Side-chain replacements in a minibinder against HybE

The target is the [NiFe]-hydrogenase assembly chaperone HybE from a Rhodocyclales bacterium.

Target sequence: MAVRIFAQDPSPQVEQAFRRIEAERMAGLPFCNAALRVEAVGFSLHDDQWLGALVTPWTLNLLLLPARAETWIGAPEGRRLMIAYPAGEFAFLGGEEEEIGEYLACPLFAAMAQFDDQQTARLTAHASLIALLQGSAVPAHDPGKVESPSRRRLFVPGS

Starting binder, 64 residues: QSRIRRIVEELIAEAKEAIKEVEEELERGGDDDDDEEFFKAEALVYYRANRRLFIAMLDILRNQ

Structure prediction before any mutation:
């Protein structure tokens, strides 16, 4: 798998990749929401990685892309990494696309039918990023503090 | 704002229902297929994490 390092916001390349996927595999399918289009939302650097959300007609994902080679821990395609954020631990799946190389994706919504327009989907995607990084104001079982996002942990089923 | 909150409330309900369905399937068990049990356990990880995130989103939207 090829790793591409992004010195700048990778949104244009992410959108190019997923617009290609839409055109090649998804266009016309009944579960695609015709009111929506591919849009990258809120990409910014966190722990030397590009974190953002991706709105598509068929899903909403959180995405991680490489900002530095020495800090990138990818997952082979079809494997998962558990990554801790203030909102909890989230499973990210490894992927690769020609335009962006290796990336990690955490699906949040399996269907997008509840969105009537792009702005609502965009604002919801942005709110999910804020929530991921802030977490709950009071942790349910921890008397301490909301923890900052920690390093990714490779999830390997079994041993 | 209130429309987004409603969408998030629906997502919480959907995640709760998905968790319930997978938990019930795991309780019935009885299949020797370890891959199937593994995929169900992975699905629970996703649904539970997503529900936590959606609850945090709702808290943010209510405190504006």
């Amino acid at each position: 798998m090829a790793v591409r390092i992004f010195a700048q916001d990778p949104s244009p390349q992410v959108e190019q990749a997923f617009r290609r996927i839409e055109a090649e595999r998804m266009a016309g399918l009944p579960f695609c929401n015709a009111a929506l289009r591919v849009e990258a939302v809120g990409f910014s650097l966190h722990d030397d990685q590009w974190l953002g959300a991706l709105v598509t007609p068929w899903t909403l994902n959180l995405l991680l892309l490489p900002a530095r080679a020495e800090t990138w821990i990818g997952a082979p395609e079809g494997r998962r990494l558990m990554i801790a954020y203030p909102a909890g631990e989230f499973a990210f799946l490894g992927g690769e696309e020609e335009e962006i190389g290796e990336y990690l994706a955490c699906p949040l919504f399996a269907a997008m039918a509840q969105f009537d327009d792009q702005q609502t989907a965009r604002l919801t995607a942005h709110a999910s990023l804020i929530a991921l990084l802030q977490g709950s104001a009071v942790p349910a079982h921890d008397p301490g503090k909301v923890e900052s996002p920690s390093r990714r942990r490779l999830f390997v089923p079994g041993s | 704002q209130s429309r987004i909150r409603r969408i998030v409330e629906e997502l919480i309900a959907e995640a709760k229902e998905a968790i319930k369905e997978v938990e019930e399937e795991l309780e019935r068990g009885g299949d020797d297929d370890d891959d199937e049990e593994f995929f169900k356990a992975e699905a629970l990880v996703y649904y539970r994490a997503n529900r936590r995130l959606f609850i945090a989103m709702l808290d943010i939207l209510r405190n504006q």

Every structure and binding outcome described here is a computational prediction, not a measurement.

Round 1 makes the replacement D59->M in the binder's second helix, where the aspartate grazes target S136. Probably, this leaves the binder holding the target about as tightly. The methionine finds no lasting partner, and binder N50 loses its hydrogen bond to the backbone of target L108. The starting design remains the incumbent, the best so far.

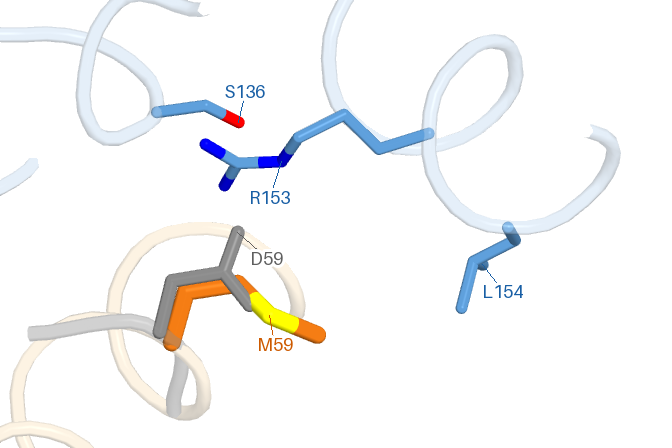
D59->M near target S136, R153 and L154, with the old side chain gray, the new one orange and target residues blue. Here and below, any dashes link polar atoms that lie close in one sampled model; only those that persist from model to model count as bonds in the text.

Round 2 tries D59->E at the same light contact with target S136. In the prediction, this neither helps nor hurts binding appreciably. The glutamate still brushes S136, and binder M57 gains contact with target T124. Position 59 seems too peripheral for its charge to matter, and the incumbent stays.

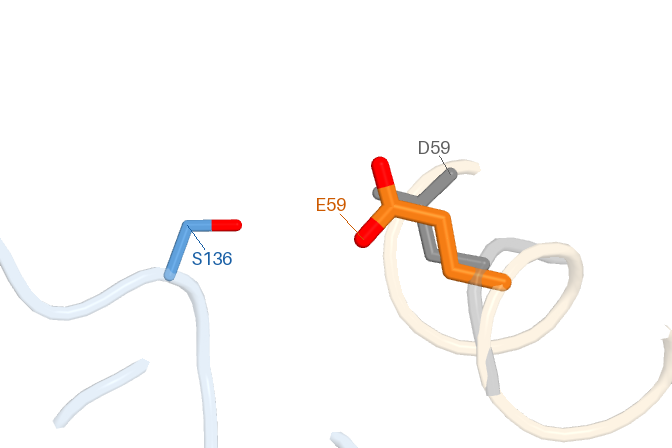
D59->E beside target S136.

Round 3 tests R52->F in the second helix, where the arginine skims target A87 and G88. The replacement is predicted to impair binding severely and is dropped. No reliable bound arrangement emerges, and the arginine's faint contacts do not explain so large an effect.

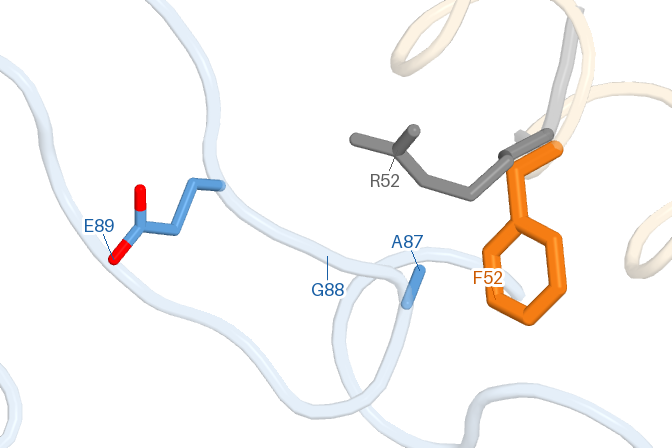
R52->F near target A87, G88 and E89.

Round 4 brings E42->D to a second-helix glutamate that lies against target R80 and forms a salt bridge with it. The modelled binder engages the target much as before, so the incumbent stands. The shorter aspartate gives up the packing but keeps the salt bridge, suggesting that charge matters more than reach.

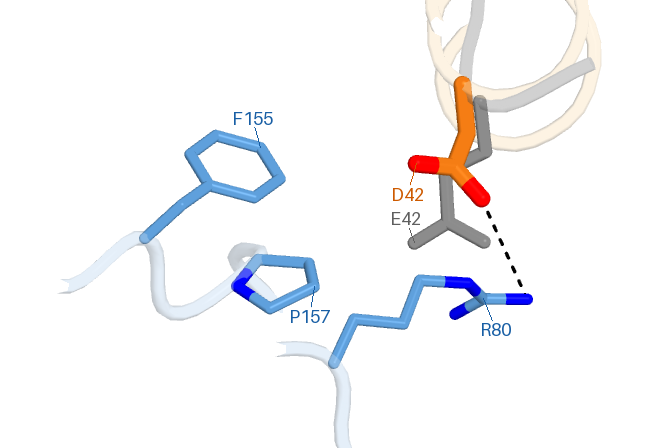
E42->D with target R80, F155 and P157.

Round 5 applies L53->F to a second-helix leucine nestled among target F90, L108, A131 and L132. The computed outcome is a large loss of binding, and the leucine is kept. The variant has no dependable placement on the target. Phenylalanine is also hydrophobic, but its rigid ring may not fit the pocket.

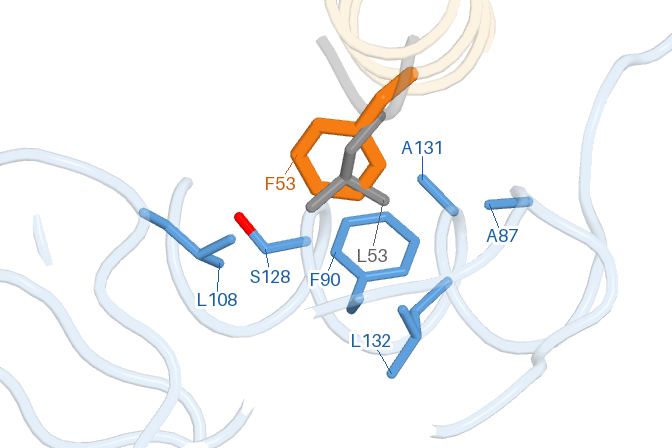
L53->F among target F90, L108, A131 and L132.

Round 6 moves to the first helix with E10->D, where the glutamate just reaches target Q114. Introducing it leaves the predicted affinity essentially unchanged, and the incumbent is retained. The aspartate makes no persistent contact, so the touch on Q114 appears dispensable.

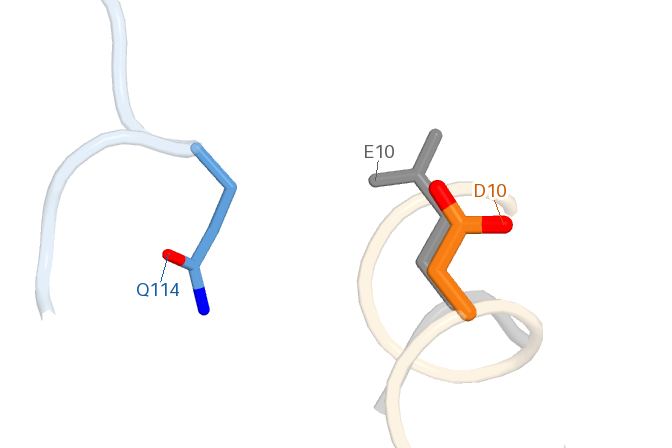
E10->D near target Q114.

Round 7 puts R52->W in place of the arginine that skims target A87 and G88. This probably leaves the binder attached far less tightly, and it is discarded. As with phenylalanine, the complex cannot be modelled with confidence. A bulky aromatic ring may be hard to accommodate beside this stretch of the target.

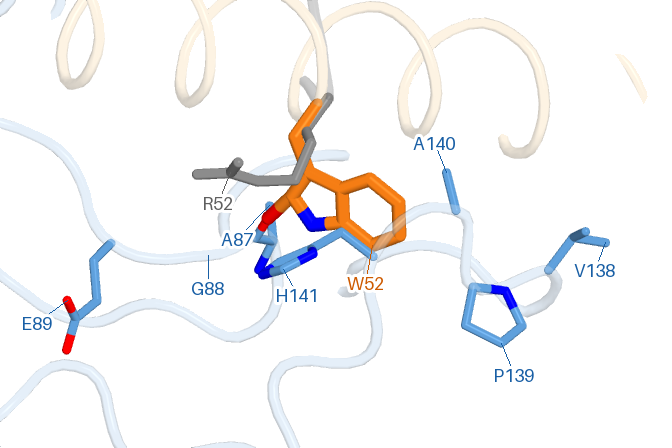
R52->W near target A87, G88, E89 and the segment V138 to H141.

Round 8 examines E42->I, replacing the glutamate paired with target R80. The prediction is that this hurts binding badly, so the glutamate stays. No trustworthy complex results. Isoleucine cannot form the salt bridge, and its branched hydrocarbon is likely a poor neighbor for the charged arginine.

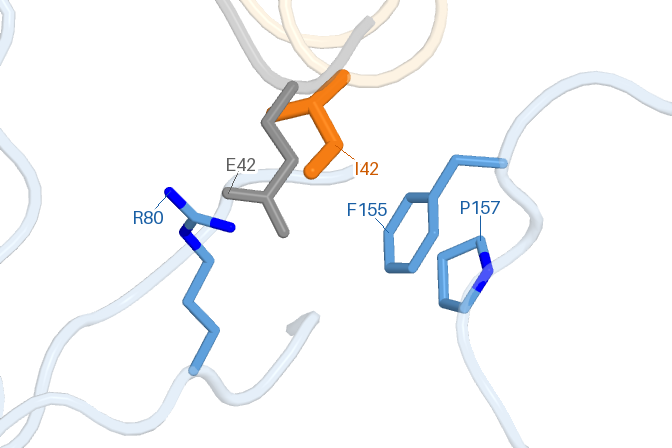
E42->I with target R80, F155 and P157.

Round 9 tries E42->Y on the same partner of target R80. It impairs predicted binding, though less than isoleucine does, and is not adopted. The tyrosine rests against target R80 and A91 without a salt bridge. Its ring may recover some of the loss by packing, but only the acidic side chains tried here sustain modelled binding.

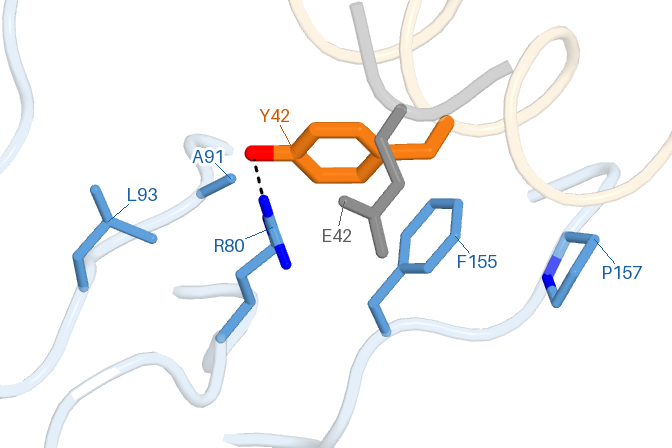
E42->Y with target R80, A91 and L93.

Round 10 makes I60->V near the end of the second helix, where the isoleucine sits against target I130 and A131. The binder is now expected to bind more readily, and this variant becomes the incumbent. Valine keeps those contacts, while binder M57 adds one with target T124. The smaller side chain may let the helices settle together, although the same M57 contact appears in round 2 without benefit, so it alone does not explain the gain.

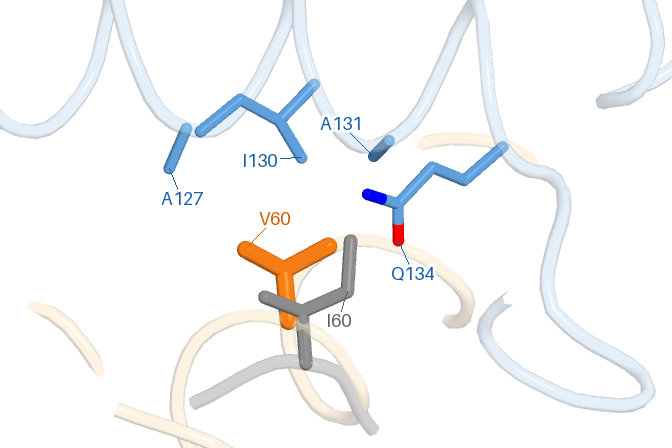
I60->V against target A127, I130, A131 and Q134.

Round 11 repeats R52->F in the new incumbent, whose arginine donates a hydrogen bond to the backbone of target E89. The predicted outcome is again a steep loss of binding, and the replacement is rejected. With no credible bound structure in either background, the aromatic side chain itself seems to be the trouble.

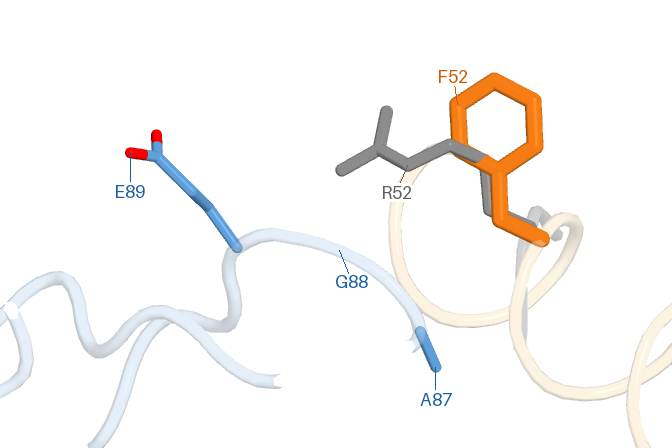
R52->F beside target A87, G88 and E89.

Round 12 tests R52->N on the arginine bonded to the backbone of target E89. Introducing it leaves the computed affinity about where it was, and the incumbent holds. Asparagine loses that bond and only brushes target A87. Neither the bond nor the positive charge therefore seems essential, and the aromatic variants more likely suffer from their shape or hydrophobicity.

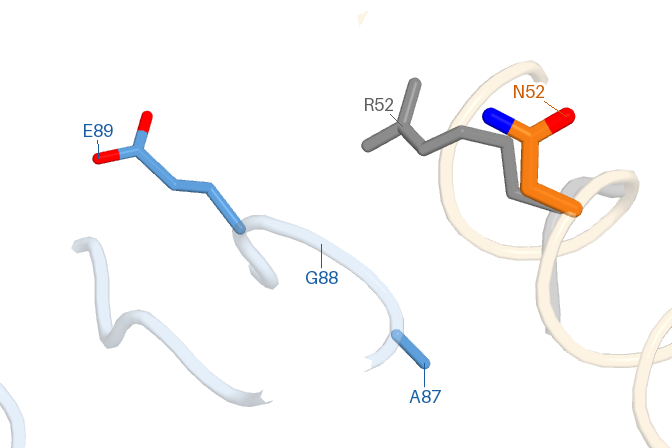
R52->N beside target A87, G88 and E89.

Round 13 applies L53->S to the leucine enclosed by target F90, L108, A131 and L132. The binder probably holds the target much more weakly, so leucine remains. No convincing complex is found. A small polar serine would leave the nonpolar pocket underfilled, and together with round 5 this suggests a need for both hydrophobicity and the right size.

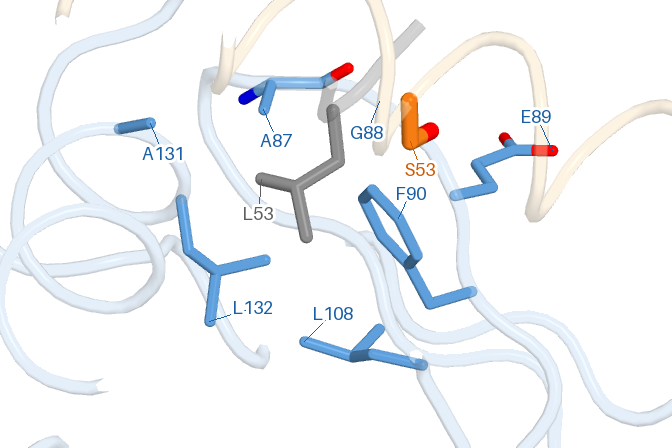
L53->S, overlaid on the incumbent's bound position, among target F90, L108, A131 and L132.

Round 14 tries F38->M in the second helix, where the incumbent's phenylalanine makes glancing contact with target G158. By the prediction, binding is neither helped nor hurt, and the incumbent is unchanged. Methionine has no steady partner, while binder R52 gains a hydrogen bond to the backbone of target A87. The ring seems to contribute little.

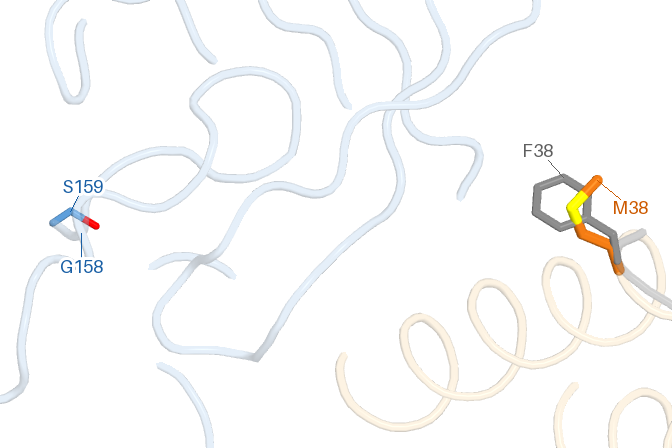
F38->M near target G158 and S159.

Round 15 takes F38->I at that same marginal contact with target G158. The replacement scarcely moves predicted binding and is not carried forward. Isoleucine also stays loose of the target, and binder R3 picks up contact with target D116. Position 38 evidently tolerates several hydrophobic shapes.

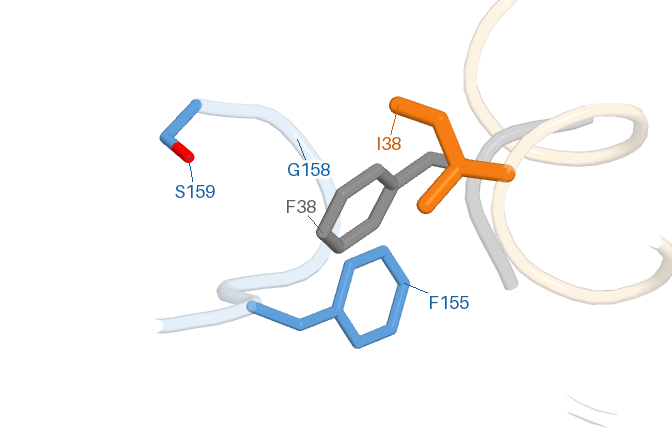
F38->I near target F155, G158 and S159.

Round 16 makes A56->T in the second helix, where the alanine lightly meets target A131 and G135. The modelled binder now binds less readily, so alanine is kept. Threonine presses more fully against the same residues, but added contact need not be favorable. Its branched side chain may crowd a close approach, and it is also a poorer helix former.

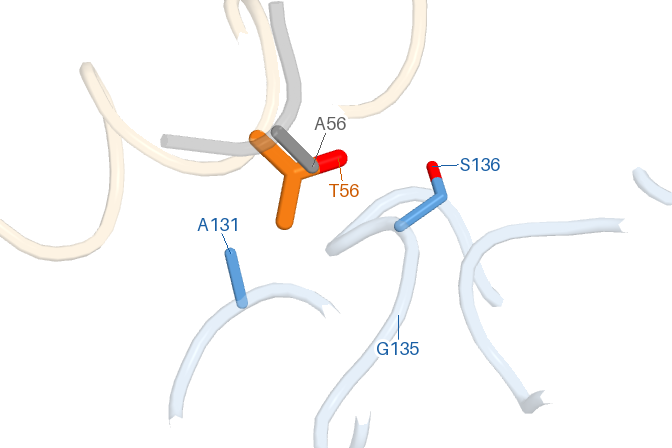
A56->T beside target A131, G135 and S136.

Round 17 tests Y46->D in the second helix, where the tyrosine lies on target P107 and hydrogen-bonds to its backbone. The outcome is a predicted gain in binding, and the variant becomes the incumbent. Aspartate gives up P107 and forms a salt bridge with target R80, joining binder E42. Additional negative charge beside that arginine apparently outweighs the lost aromatic contact.

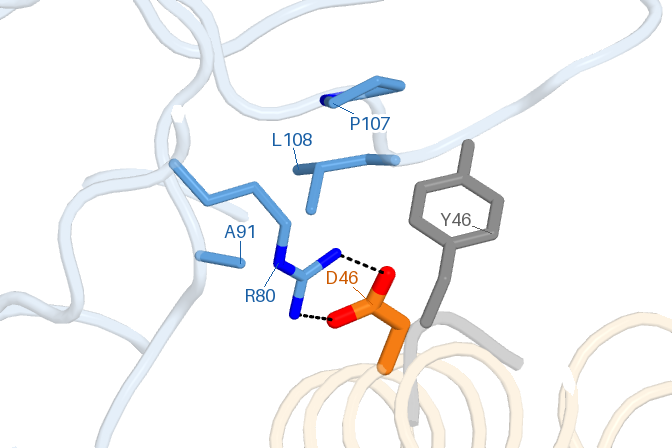
Y46->D with target R80, A91, P107 and L108.

The best design overall carries I60->V/Y46->D. It is predicted to bind far better than the starting design, and its interface is modelled with confidence.

Final binder: QSRIRRIVEELIAEAKEAIKEVEEELERGGDDDDDEEFFKAEALVDYRANRRLFIAMLDVLRNQ

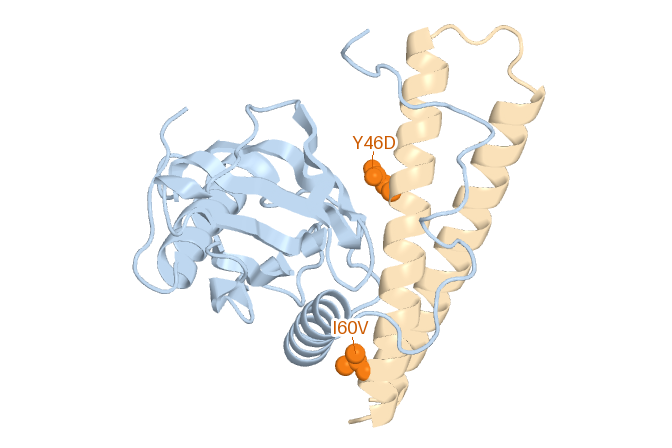
The final complex, with the target pale blue, the binder pale orange and the side chains that differ from the start as orange spheres.

Against HybE, the predictions favor a closely fitted hydrophobic surface with acidic side chains beside it. Binder L53 fills the pocket of target F90, L108, A131 and L132, where leucine is preferred to both a larger ring and a small polar group. Along the target helix, binder M57 covers T124, A127, S128 and A131, while a compact valine at binder position 60 meets A127, I130 and A131. Target R80 is best served by carboxylates, with glutamate or aspartate at binder position 42 and aspartate at 46.

Other modelled contacts complete the interface, though their positions were not varied. Binder I4 lies on target L123 and T124, binder I7 on target Q114 and F115, binder L11 and F54 on target F109, and binder A49 on target F90. Binder R3 forms a salt bridge with target D117, and binder N50 bonds to the backbone of target P107.

The predictions argue against aromatic rings at binder position 52, where polar arginine or asparagine serves, against trading the acid at 42 for isoleucine or tyrosine, and against enlarging alanine 56 to threonine. Binder positions 10, 38 and 59 accept the replacements tried with little change in predicted binding.